# Fitting a minibinder to a Pseudomonas DUF3077 protein

A histidine stands among leucine, valine and methionine side chains on the helical surface of our target, a DUF3077 domain-containing protein from Pseudomonas. It offers a hydrogen-bonding partner within a largely nonpolar site, which a 94-residue minibinder covers with its first, second and fourth helices.

Target sequence: MMINSTPSPPLPNSLEDSLIQVSEILRCASATASETGDNLEGLKRDLAFSVVHLINMAKAELECVQSH

Starting binder sequence: SRELLEAVLKKLIKIFPIIPKRIKAIVDGDTKEAIELIIEILEILGSPVAKELIEIAKKVLENGADEEGFSYLAKNIAVGEKEHNALTKKILGQ

Co-folded model of the target and the binder:
Amino acid sequence: MMINSTPSPPLPNSLEDSLIQVSEILRCASATASETGDNLEGLKRDLAFSVVHLINMAKAELECVQSH
Amino acid sequence: SRELLEAVLKKLIKIFPIIPKRIKAIVDGDTKEAIELIIEILEILGSPVAKELIEIAKKVLENGADEEGFSYLAKNIAVGEKEHNALTKKILGQ
Repeated sequence: MMINSTPSPPLPNSLEDSLIQVSEILRCASATASETGDNLEGLKRDLAFSVVHLINMAKAELECVQSH
Repeated sequence: SRELLEAVLKKLIKIFPIIPKRIKAIVDGDTKEAIELIIEILEILGSPVAKELIEIAKKVLENGADEEGFSYLAKNIAVGEKEHNALTKKILGQ
């Protein structure tokens, strides 16, 4: 197991860095689920796009708190 | 506020690992497992709309998680996103 010696990033930038990383992961997750749904039909398609809707609900919370 | 942003980020970090763990249920069309994934994500979201959608999802599971029940759930999730986003903007965007 690797030795865990790296210090935490500075506090003022670590929150903004975390925000950027989470936003990119949400965008990628949404794109992946949407692309999965586009290649599926019927129920499987509905499942994939339901996940996209849930990701969008999470994104809306993030966007609202970023605007303050 | 910084505290509100941190709380939202902690919530979203919990959602990320669930999706790749359970994406196979979507591809396989395992409706029961897929509804359980949906419930897990909704429980993390925890909004008033998410709590309503959980109740619908649980009822669909009780009825055997057939395709008609899931189609009903999927339609409610699509409408629920719009309601959730509007309510979130009202509560958090002020």

Every verdict on binding, like every structure here, comes from computation rather than measurement. Each mutant is built from the current lead, initially the starting binder, and compared with it.

## E81L

The E81L mutant is examined for binding, and the predicted result is a loss. On binder helix 4, E81 hydrogen-bonds to that target histidine, H53, and to target N56. Leucine still touches both, along with target M57, but cannot form either bond, and binder A78 and N85 lose contacts too. The position seems to need polar atoms as well as bulk.

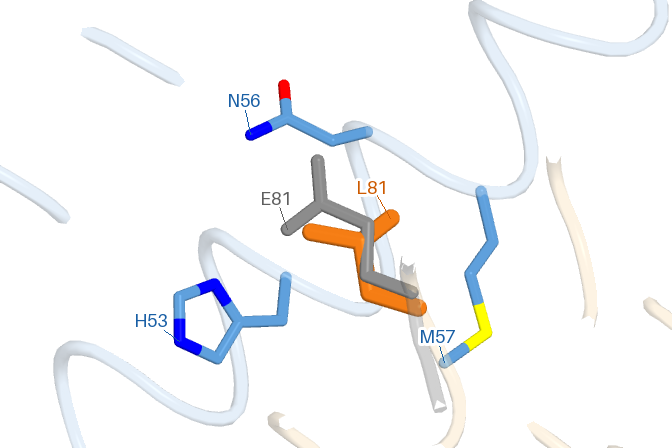
E81L beside target H53, N56 and M57, with the old side chain gray, the new one orange and target residues blue. Throughout, dashed lines are the polar contacts of just the one model drawn; a bond that most other predictions lack is treated as absent in the text.

## T88N

In the model, T88N appears neutral. Threonine on helix 4 rests against target E61 and C64, whereas asparagine turns to target A60 and hydrogen-bonds to its backbone. The new bond may offset the lost packing.

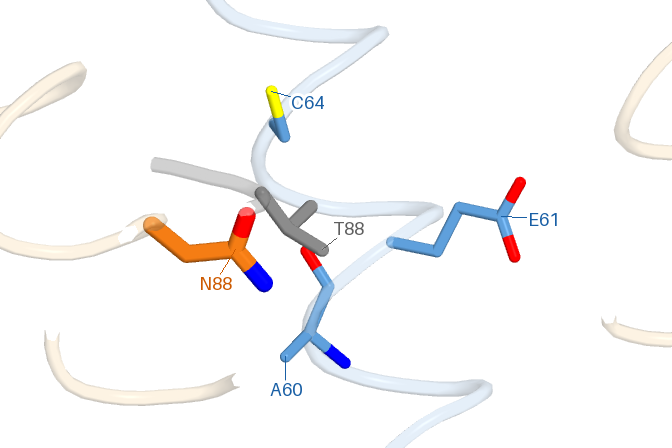
T88N near target A60, E61 and C64, with the old binder laid onto the new pose.

## D28E

The binder is changed by D28E, with no net effect on predicted binding. Either acid on helix 1 only grazes target K44, so the extra methylene finds nothing new.

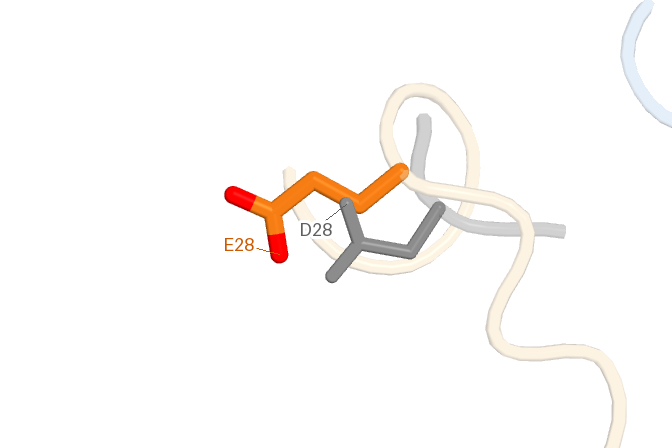
D28E, with no target residue close enough to be drawn.

## L92F

Consider L92F, which leaves computed binding about the same. The ring on helix 4 keeps leucine's contacts with target E61 and V65 and adds C64, but a backbone hydrogen bond to target H68 disappears.

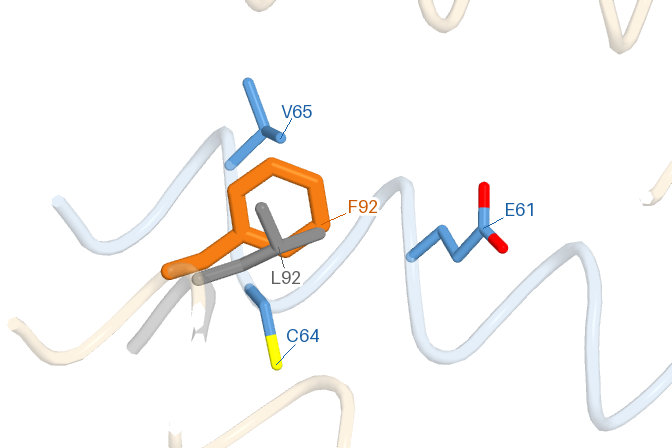
L92F beside target E61, C64 and V65.

## I41M/G93S

The outcome of I41M/G93S is no real change in predicted binding. Methionine on helix 2 meets target L54 as isoleucine does, a conservative nonpolar exchange. Serine at binder position 93 gives up glycine's backbone hydrogen bond to target H68.

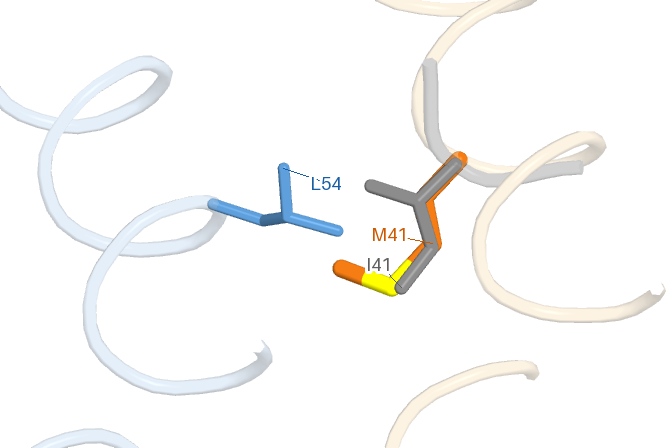
I41M beside target L54.

## L45F

For L45F, the computed result is parity with the current lead. Both side chains reach from helix 2 to target M57 and A58. The ring also extends to target E61, but covering more surface brings no evident reward.

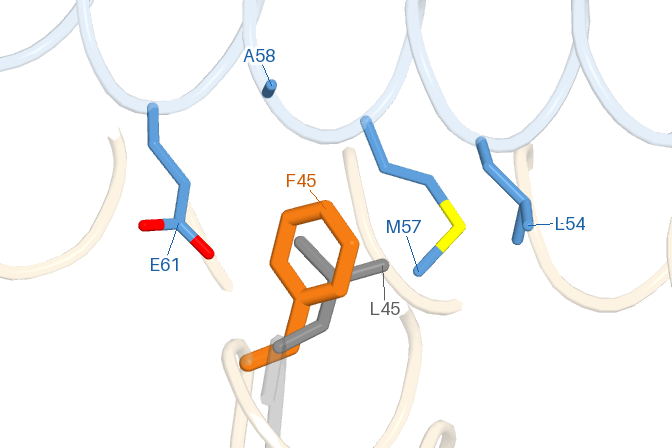
L45F among target L54, M57, A58 and E61.

## L9F/L37S

By prediction, L9F/L37S appears to compromise binding. Phenylalanine on helix 1 retains leucine's target partners, L15, S18, L19 and V22, while serine on helix 2 loses a glancing touch with target V51. The contacts do not explain the loss, and neither change can be blamed alone.

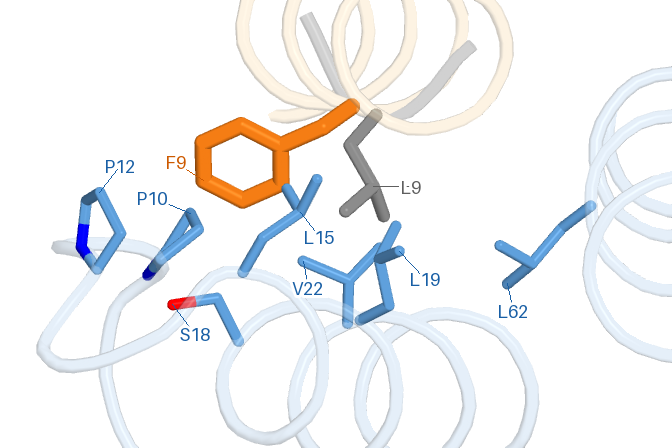
L9F among target P10, P12, L15, S18, L19, V22 and L62.

## L5K/F16I

The binder receives L5K/F16I, and predicted binding is enhanced. Both changes lie on helix 1. Lysine's long hydrocarbon stem preserves contacts with target L15, L19 and V65, while its charged tip forms a salt bridge with target E16. Isoleucine keeps phenylalanine's contact with target I25 and adds V22. Either change could be responsible, and the pair is carried forward in the current lead.

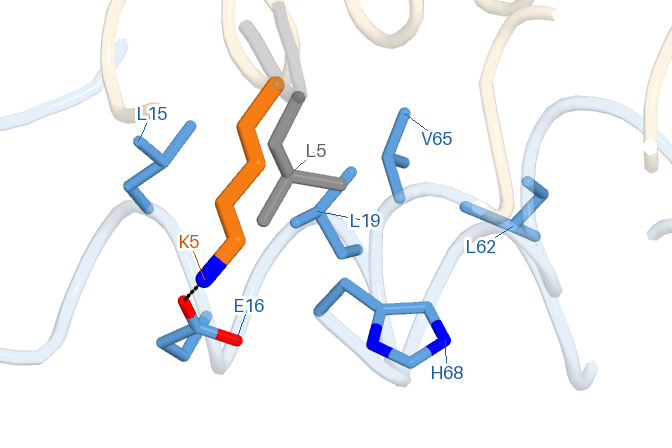
L5K among target L15, E16, L19, L62, V65 and H68.

## F70V

Now take F70V, which helps modelled binding. Phenylalanine on helix 4 lies against target L43, D46 and L47; valine touches only the two leucines. Binder A34 also loses contact with target L47. A compact side chain may fit better here, perhaps by sparing the target's aspartate a bulky nonpolar neighbour. F70V joins the current lead.

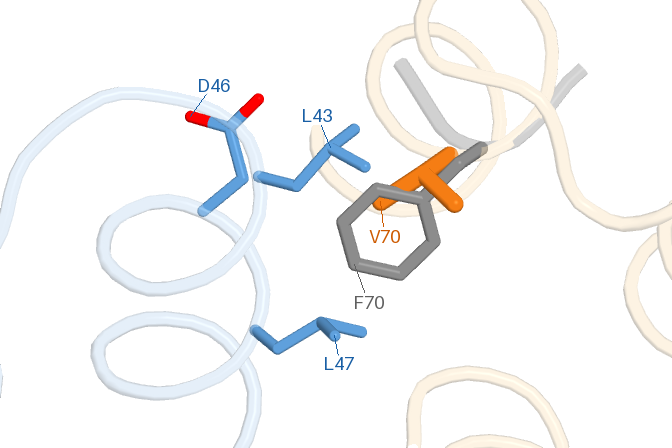
F70V beside target L43, D46 and L47.

## V27T

The outcome of V27T is no real shift in expected binding. On helix 1, valine's backbone hydrogen-bonds to target K44, whereas the similarly shaped threonine merely brushes target T36 and K44. That bond appears dispensable, and the current lead stands.

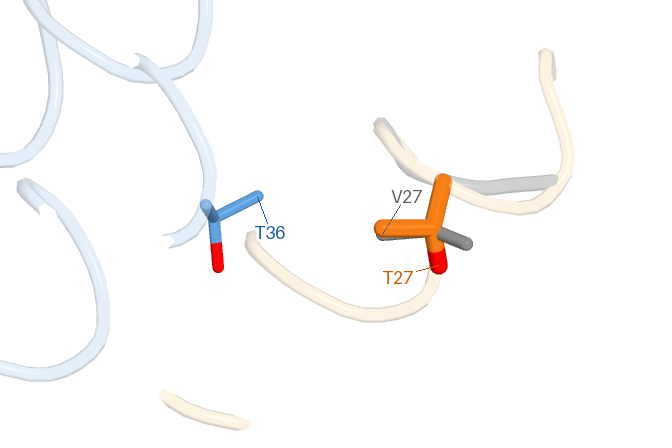
V27T near target T36.

## I26D

When I26D is examined, the predicted result is a gain over the current lead. Isoleucine on helix 1 contacts target K44, L47 and A48; aspartate keeps only A48. Binder V27 loses its backbone bond, while binder I23 newly settles against target T32 and T36. The smaller residue may let the helix seat better. Its charge might also suit nearby target K44, although no salt bridge is seen. I26D is carried forward.

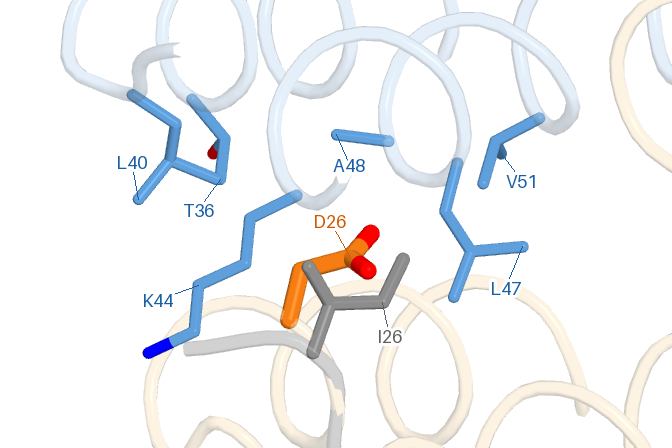
I26D among target T36, L40, K44, L47, A48 and V51.

## S1H/T31L

In the model, S1H/T31L appears to compromise binding severely. Histidine at the binder's N-terminus loses serine's faint contact with target H68. On helix 2, threonine touches target L47, and leucine reaches L43 as well. The binder shifts, and its K5, V8 and L9 lose contacts along helix 1. Added bulk may displace it, but the two changes are not separated.

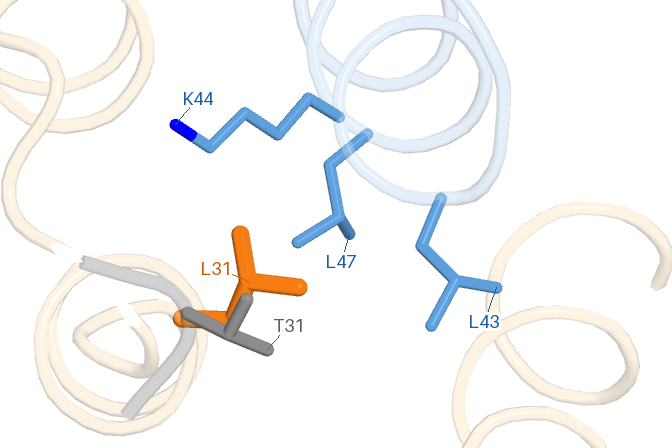
T31L beside target L43, K44 and L47.

## R2K/K5L

Helix 1 is changed by R2K/K5L, and no net effect on computed binding follows. Either basic residue at position 2 leans on target L15. Leucine at position 5 gives up the salt bridge to target E16 and contact with L19, while binder V8 and L9 gain packing against target L62. The bridge thus seems replaceable, hinting that F16I contributes to the earlier gain. The current lead keeps R2 and K5.

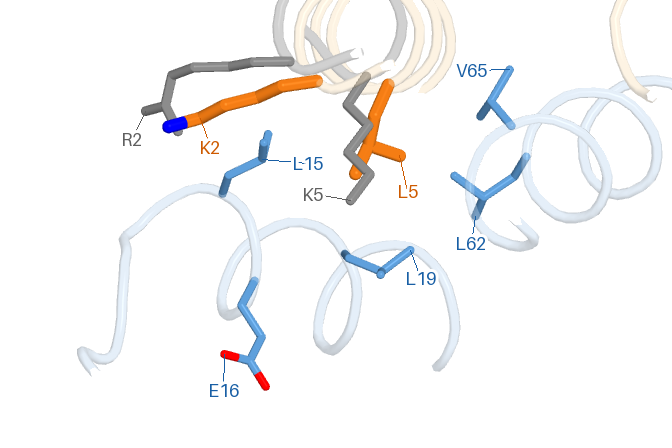
K5L and R2K near target L15, E16, L19, L62 and V65.

## L9N

Turn to L9N, which makes no real difference to predicted binding. Leucine on helix 1 contacts target S18, L19 and V22; asparagine touches target L15 and L19 and hydrogen-bonds to S18. That polar partner may compensate for reduced hydrophobic contact. The change is not retained.

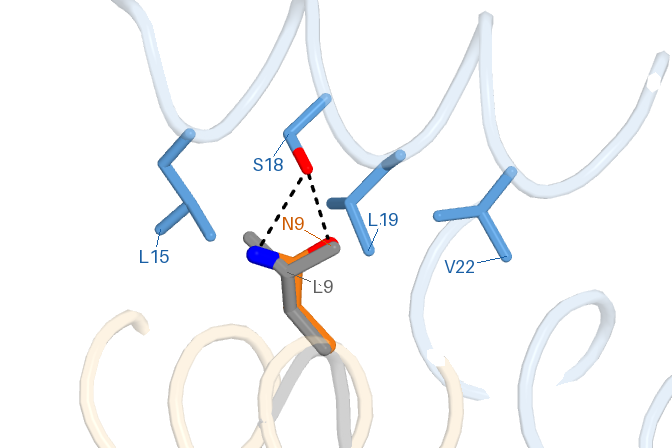
L9N beside target L15, S18, L19 and V22.

## D26I/A78K

The outcome of D26I/A78K is a loss of predicted binding. Isoleucine regains contact with target K44 and L47, while lysine on helix 4 touches target H53 as alanine does. Undoing the favorable I26D is a plausible cause, although A78K may contribute.

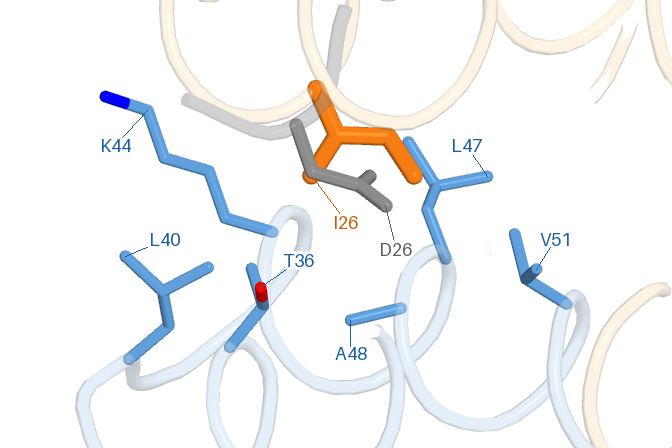
D26I among target T36, L40, K44, L47, A48 and V51.

## S1T/D26L

For S1T/D26L, the computed result is a large loss relative to the current lead. Threonine loses the N-terminal serine's slight touch with target H68. Leucine adds target L47 to aspartate's contact with A48, and binder I77 parts from target L54. This fits a preference against large nonpolar residues at binder position 26, but S1T could share the blame.

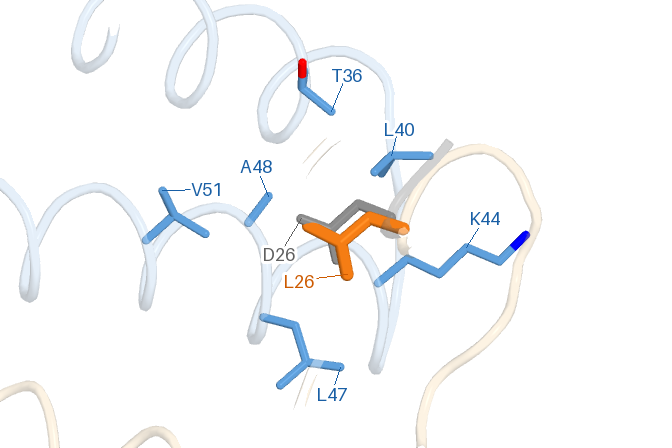
D26L among target T36, L40, K44, L47, A48 and V51.

## L5K/F16I/I26D/F70V

The best design overall carries L5K/F16I/I26D/F70V. Its predicted binding is far better than the starting binder's, and its interface is modelled with confidence.

Final binder sequence: SRELKEAVLKKLIKIIPIIPKRIKADVDGDTKEAIELIIEILEILGSPVAKELIEIAKKVLENGADEEGVSYLAKNIAVGEKEHNALTKKILGQ

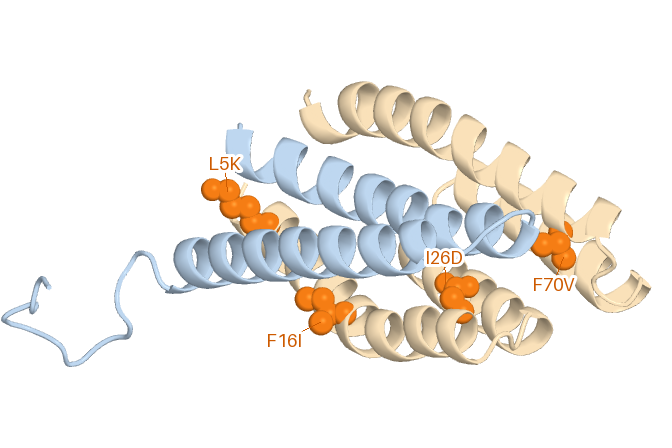
The final complex, with the target pale blue, the binder pale orange and side chains that differ from the start as orange spheres.

## What this target wants from a binder

The predictions favor a nonpolar binder face with well-placed polar partners. On helix 1, L9, L12, I16, I19 and I23 follow the target from S18 to T36. Helix 2 surrounds target L54 with I38, I41 and L42. Binder E81 supplies hydrogen bonds to target H53 and N56 that leucine cannot. Binder K11 and K5 pair with target E61 and E16, though the latter bridge appears optional.

Beside target L43 to A48, the predictions favor compact side chains: valine over phenylalanine at binder position 70, and aspartate over isoleucine at 26. Extra bulk at binder positions 45 and 92 brings no predicted benefit. The combinations L9F/L37S, D26I/A78K and especially S1H/T31L and S1T/D26L are disfavored. In these models, a side chain that touches more of the target does not necessarily fit it better.